The target is a carboxymuconolactone decarboxylase family protein from the Terrabacteria group. The site is a mostly helical surface with aromatic side chains at its center, bordered by polar groups and a loop near the C-terminus.

Target sequence: MPSRTLFLMYLRASQINGDSACVELHSRNAMAAGESKERVLAVSAWREANGFDAAERAALALSEAVTRLSDQDNPVSDEIFDEAARHFDETALATLIAGIATANLWNRFNVSTRQLPAGPAAK

Starting minibinder, 86 residues: LYKIIGAIMVGVLIAIIAEFVKAGAPEQAVLVTETFAEQAKEQMERNGVPTESVDYVLQAIDAIKNGKSDDEVLELLEKAKDAINN

Predicted starting complex, target first:
Amino acid sequence: MPSRTLFLMYLRASQINGDSACVELHSRNAMAAGESKERVLAVSAWREANGFDAAERAALALSEAVTRLSDQDNPVSDEIFDEAARHFDETALATLIAGIATANLWNRFNVSTRQLPAGPAAK
Amino acid sequence: LYKIIGAIMVGVLIAIIAEFVKAGAPEQAVLVTETFAEQAKEQMERNGVPTESVDYVLQAIDAIKNGKSDDEVLELLEKAKDAINN
Repeated sequence: MPSRTLFLMYLRASQINGDSACVELHSRNAMAAGESKERVLAVSAWREANGFDAAERAALALSEAVTRLSDQDNPVSDEIFDEAARHFDETALATLIAGIATANLWNRFNVSTRQLPAGPAAK
Repeated sequence: LYKIIGAIMVGVLIAIIAEFVKAGAPEQAVLVTETFAEQAKEQMERNGVPTESVDYVLQAIDAIKNGKSDDEVLELLEKAKDAINN
């Protein structure tokens, strides 16, 4: 599976969790991997944006669901999981799930320790 | 505070890489961990924490990317663990 997809998932989780350091990091890594700035900017509203294909939409939906576990009953519904499984085989799914779980852990560390983005003016 | 948080982050990365390597999926270890190792290093630097431990993690990731043996990768992870205690 492409690393660009993982960076989009990590970016979305970081936006939801309010981790500005990882929003900057994952945006930068996505663009270094070939994403346009327009696509990176669209991630926060991906449902309403053009240009994300079915596999990317499945990954983004999974990322949101895993990040918002406490926000609703049955947050990773059969619909969300089965759509991801349609596009990603078992090894890729494990990679996506491990990656998004790790991103959420980093978000919690960064937010709780008040880490800031590296940025061009890191002063 | 960040010396402890950084050590925990490095420890988590070591565990993830080791488990993917043992499962015969070292390329997946890179996919899951590389960006987080880079972020941990950046934040350790900004917080004035020595980066030797995370540098060994990045070397282990690079070893996987260059096709090194599982034993070489696991040895680098042991060096990362030892460096946490510095």

Every structure and change in binding described here is computed, not measured. Each step is compared with the baseline, meaning the best design so far, and substitutions are always in the binder.

### Step 1: positions 1 and 28

According to the prediction, L1->A/Q28->M binds about as well as the starting design, which remains the baseline. L1 only grazes target T113, so alanine gives up little. In helix 2, methionine rests against target T91 and T95 as the similarly sized glutamine does.

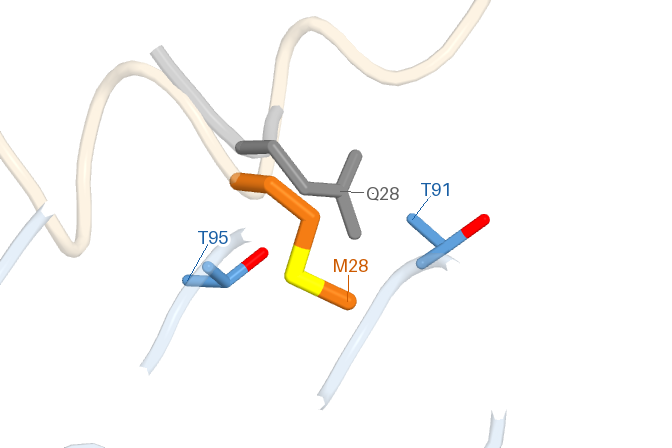
Q28->M beside target T91 and T95, with the old side chain gray, the new one orange and target residues blue. In every panel, a dashed line is a polar contact in that particular model; some don't hold up in repeat predictions, and the text doesn't count them.

### Step 2: position 25

With A25->D, the modelled interaction gains strength, and this becomes the baseline. The loop alanine has no stable contact, while aspartate brushes target T91. So light a touch doesn't explain the gain.

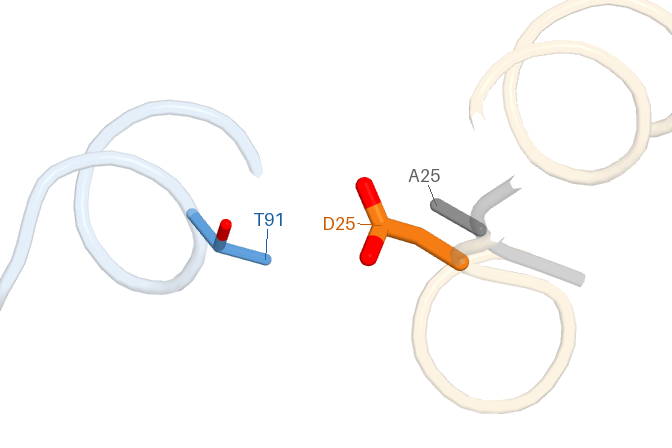
A25->D near target T91.

### Step 3: positions 31, 32 and 42

Bottom line on L31->Y/V32->D/E42->W: far poorer predicted binding. In the baseline, L31 lies against target S3, L6 and T95, V32 meets target T95 and A98, and E42 is peripheral. The variant cannot be placed reliably. Burying a charge at 32 is a plausible cause, though it isn't tested alone.

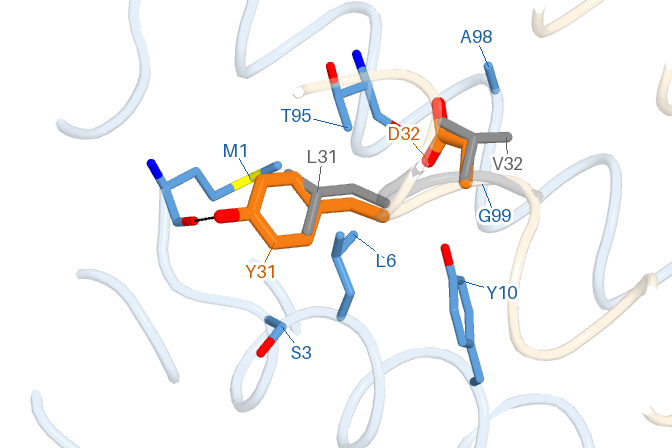
L31->Y/V32->D with target S3, L6, T95 and A98.

### Step 4: position 39

Engineered into the baseline, Q39->S roughly preserves predicted binding and is not kept. Glutamine contacts target C22, L25 and W106 and hydrogen-bonds to target N110, all of which serine hardly reaches. Binder E38 picks up target L25 and N29, which may compensate.

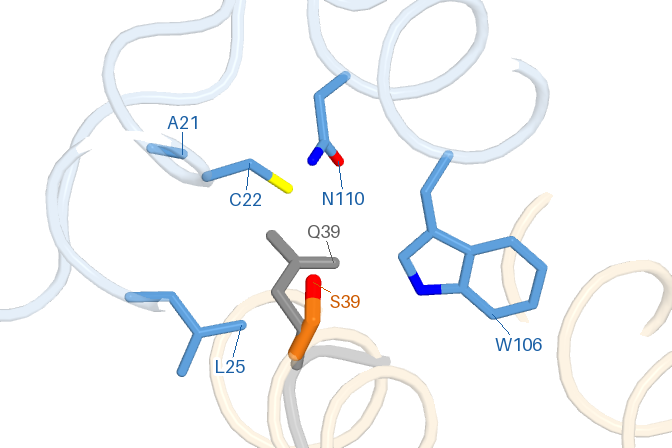
Q39->S with target C22, L25, W106 and N110.

### Step 5: positions 36, 43 and 46

The F36->V/Q43->N/R46->S variant is predicted to bind worse than the baseline. F36 nestles among target Y10, H26, T102, A103 and W106, and valine loses H26 and A103. Shortening 43 and 46 removes hydrogen bonds to the target loop's backbone, although N43 finds target N110. Either set of losses could matter.

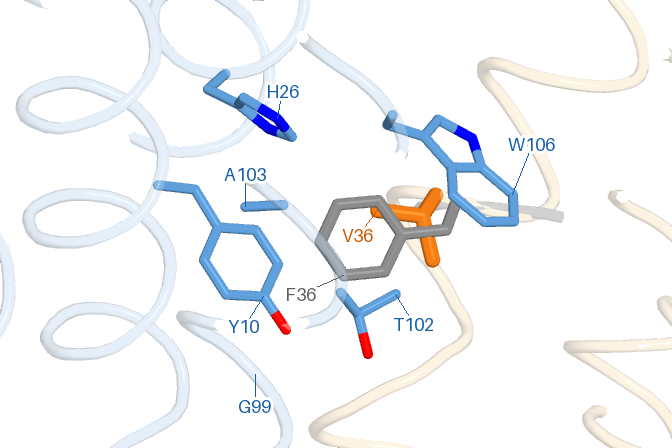
F36->V among target Y10, H26, T102, A103 and W106.

### Step 6: positions 5, 42 and 46

The computed interaction loses strength with I5->A/E42->A/R46->H. A5 still meets target F109, and E42 has little contact to lose. Histidine, however, drops arginine's hydrogen bonds to the backbone of target P117 and A118, suggesting that reach helps at 46.

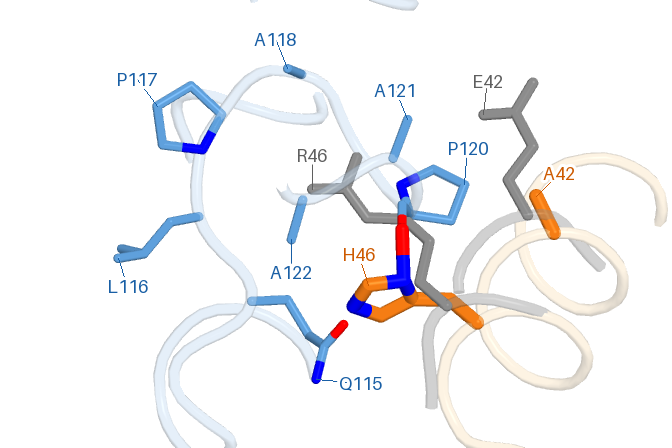
R46->H/E42->A near target Q115, P117 and A118.

### Step 7: positions 13 and 39

For L13->V/Q39->R, the prediction is poorer binding. Valine keeps leucine's contact with target W106, while arginine loses glutamine's hydrogen bond to target N110. Since serine is tolerated at 39, arginine's bulk or charge is a likelier problem than the missing bond, and V13 may also contribute.

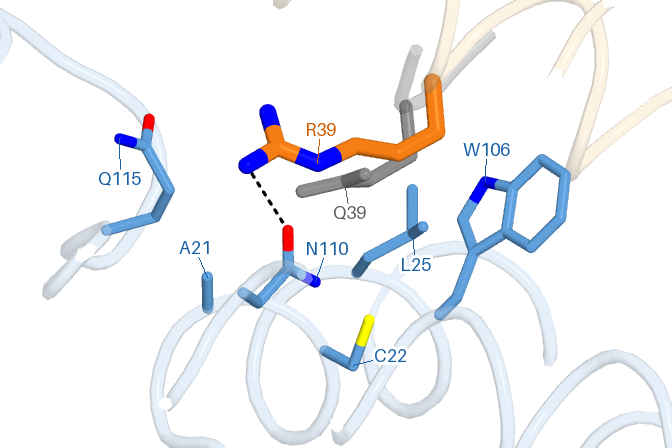
Q39->R with target L25, W106 and N110.

### Step 8: positions 1 and 43

Introducing L1->F/Q43->V loosens predicted binding. Phenylalanine makes fuller contact with target T113, but valine gives up Q43's packing against target Q115 and its hydrogen bond to the target L116 backbone. A short, nonpolar side chain probably suits this polar edge poorly.

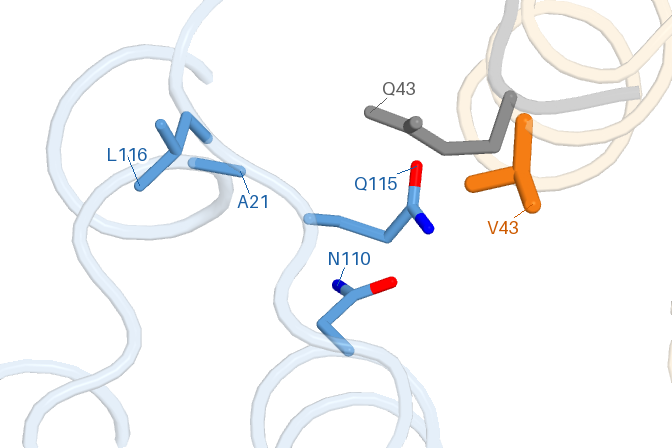
Q43->V with target N110, Q115 and L116.

### Step 9: positions 6 and 9

According to the prediction, G6->Y/M9->K binds better than the baseline, so both helix 1 substitutions carry forward. Lysine's hydrocarbon stem keeps methionine's contacts with target W106 and F109, and its amine adds a hydrogen bond to target N110. Tyrosine skims target Q115, where glycine has no contact. Lysine offers the clearer explanation, but the two are not separated.

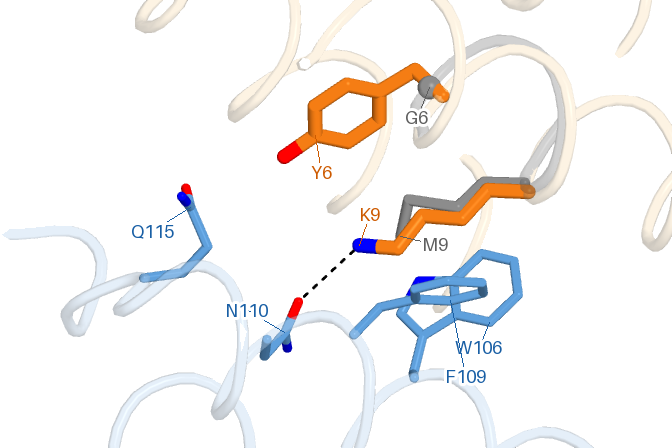
M9->K/G6->Y with target W106, F109, N110 and Q115.

### Step 10: positions 36, 39 and 47

The modelled interaction weakens sharply with F36->H/Q39->V/N47->T. Histidine retains most of phenylalanine's neighbors but loses target H26, and puts a polar ring in a largely hydrophobic pocket. Hydrogen bonds from Q39 to target N110 and from N47 to target Q115 also disappear, so the cost may be shared.

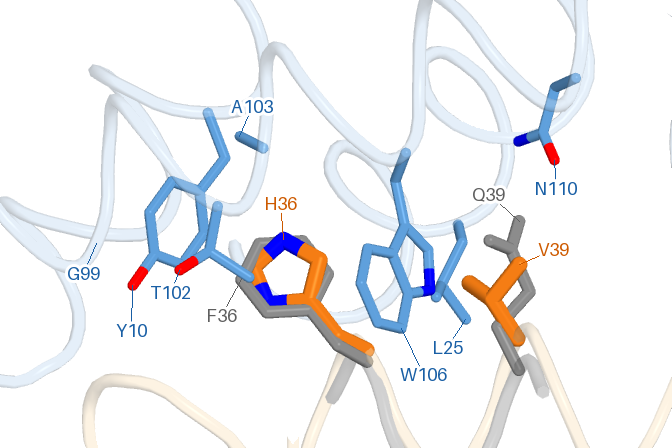
F36->H/Q39->V with target Y10, L25, W106 and N110.

### Step 11: position 35

Bottom line on T35->S: predicted binding is essentially unaffected, and the baseline stands. Serine keeps the hydrogen bond to target N29 but loses contact with target F7 and Y10. Threonine's methyl group therefore seems dispensable.

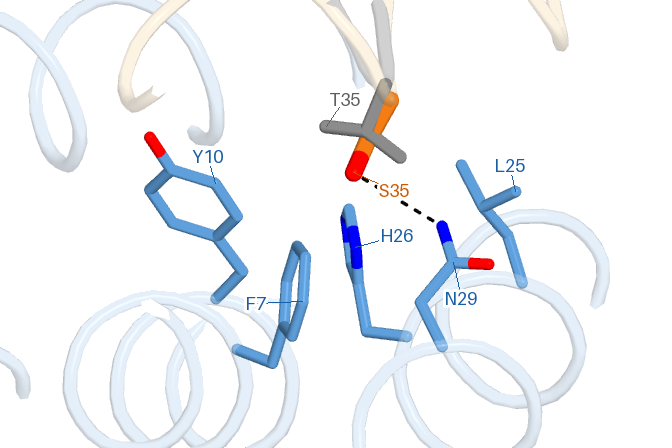
T35->S with target F7, Y10 and N29.

### Step 12: position 36

On its own, F36->V greatly loosens predicted binding. Valine holds on to target W106 but no longer reaches target Y10, H26, T102 or A103, and binder T35 loses target Y10 and N29. The large ring apparently both fills the pocket and helps seat its neighbor.

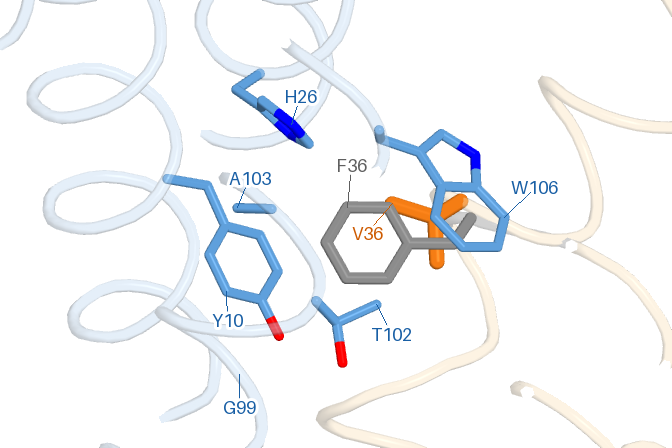
F36->V with target Y10, H26, T102, A103 and W106.

### Step 13: positions 28, 31 and 49

The Q28->G/L31->S/V49->E variant is predicted to bind better and becomes the baseline. Glycine largely gives up glutamine's contacts with target T91 and T95. Serine trades leucine's contact with target S3 for a hydrogen bond to the target M1 backbone, while loop position 49 stays off the interface. Smaller side chains may let helix 2 settle more comfortably, though no single substitution can be credited.

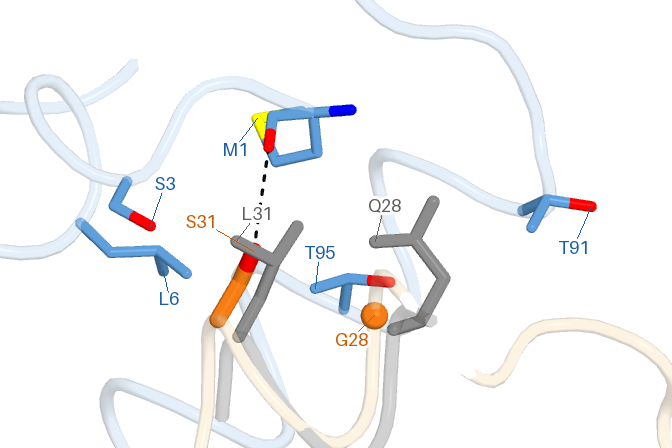
L31->S/Q28->G with target M1, S3, T91 and T95.

### Step 14: position 12

With V12->L, the computed interaction loses strength. Valine sits against target L105, whereas the larger leucine only grazes target L105 and F109. Binder I16 also loses target T102, suggesting that the extra bulk shifts helix 1.

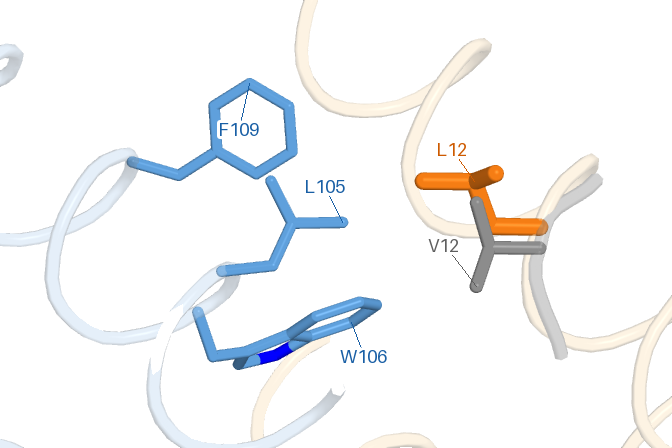
V12->L beside target L105, W106 and F109.

### Step 15: positions 25, 36 and 39

For D25->Q/F36->Q/Q39->Y, expected binding is far poorer. Q25 makes fuller contact with target T91, and Y39 lies along target A21, C22 and L25 but loses the bond to target N110. Q36 keeps only target W106. Vacating the pocket probably matters most, given step 12.

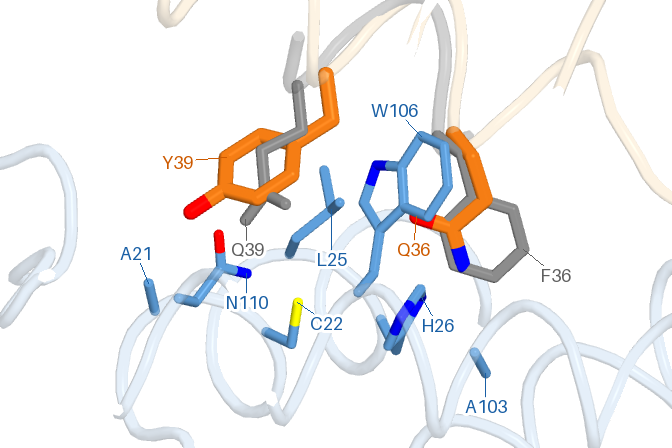
F36->Q/Q39->Y with target A21, C22, L25 and W106.

### Step 16: positions 6, 35 and 36

Built into the baseline, Y6->N/T35->S/F36->K loosens predicted binding. Lysine still reaches target T102, A103 and W106 but misses target Y10 and H26, so a flexible chain seems an incomplete substitute for the ring. N6 loses the light touch on target Q115, and binder S35 and K9 lack their hydrogen bonds to target N29 and N110, respectively.

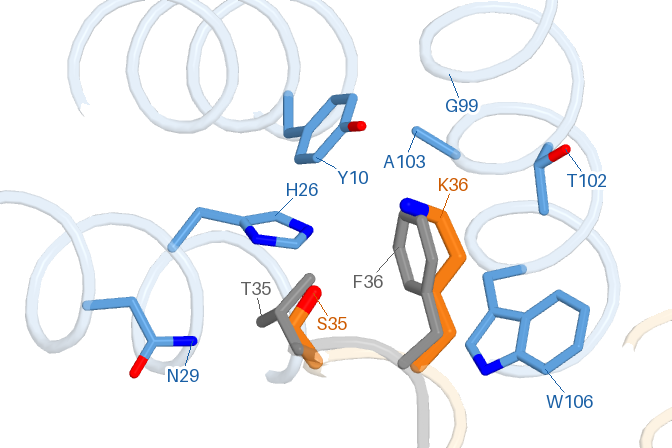
F36->K/T35->S with target Y10, H26, N29 and W106.

### Step 17: position 28

According to the prediction, G28->L binds worse than the baseline. Leucine presses on target T95, which glycine hardly touches, but binder V32 loses target T95 and G99, and binder F20 loses target A98. The added side chain may prop the surfaces apart.

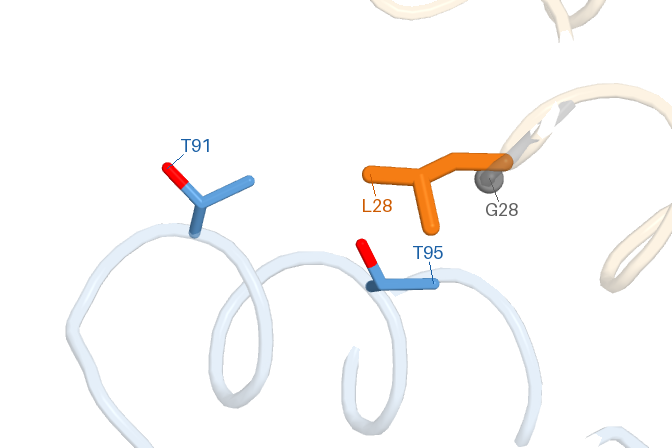
G28->L beside target T91 and T95.

### Step 18: positions 8, 31 and 32

The modelled interaction becomes much weaker with I8->Y/S31->W/V32->R. In the baseline, I8 meets target F109, S31 bonds to target M1, and V32 tucks against target T95 and G99. Crowding by the larger replacements is plausible, but there is no trustworthy bound structure to check.

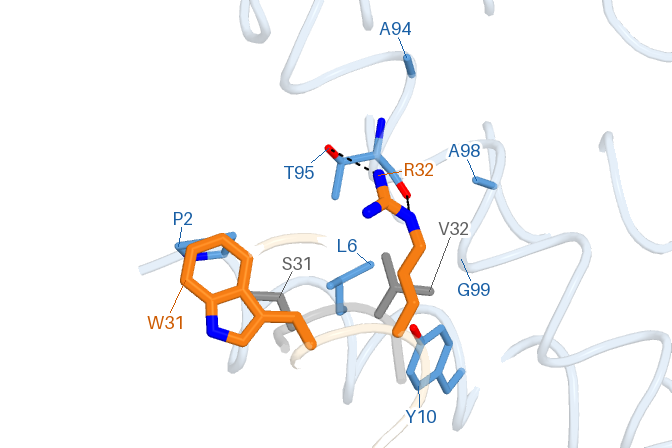
V32->R/S31->W with target L6, Y10, T95 and G99.

### The resulting design

The best design comes from step 13 and carries G6->Y/M9->K/A25->D/Q28->G/L31->S/V49->E. It is predicted to bind far better than the start, with a confidently modelled interface.

Final sequence: LYKIIYAIKVGVLIAIIAEFVKAGDPEGAVSVTETFAEQAKEQMERNGEPTESVDYVLQAIDAIKNGKSDDEVLELLEKAKDAINN

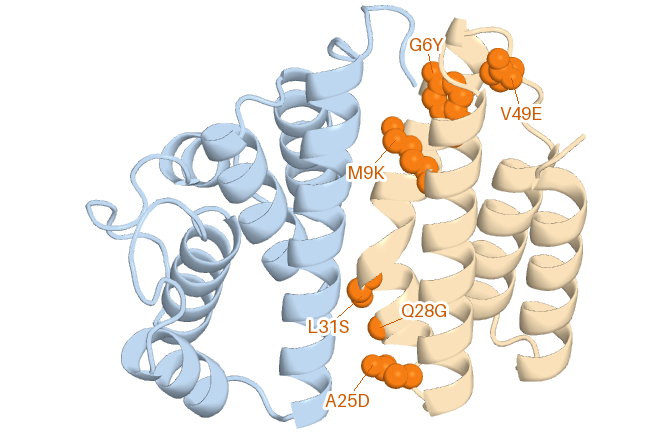
The final complex, with the target pale blue, the binder pale orange and side chains that differ from the start as orange spheres.

### What this target wants

Above all, the predictions favor phenylalanine at binder position 36, filling the pocket formed by target Y10, H26, T102, A103 and W106. Every variant that replaces it fares worse, though only valine is tested alone.

Along helix 1, they favor hydrophobic contact from I5, I8, V12, L13, I16 and F20 with the target helix spanning T95 to F109. Lysine at 9 fits here too, combining packing with a hydrogen bond. At the far end of helix 2, long polar side chains such as Q43 and R46 appear useful for reaching the target loop. Serine is tolerated at 35 or 39, and aspartate is preferred over alanine at 25 for reasons the contacts leave unclear.

Near the start of helix 2, the favored combination is small: G28, S31 and V32. The predictions argue against leucine at 12, against replacing G28 with leucine, and against pairing a bulky aromatic at 31 with a charge at 32, although that pairing is only seen alongside other substitutions.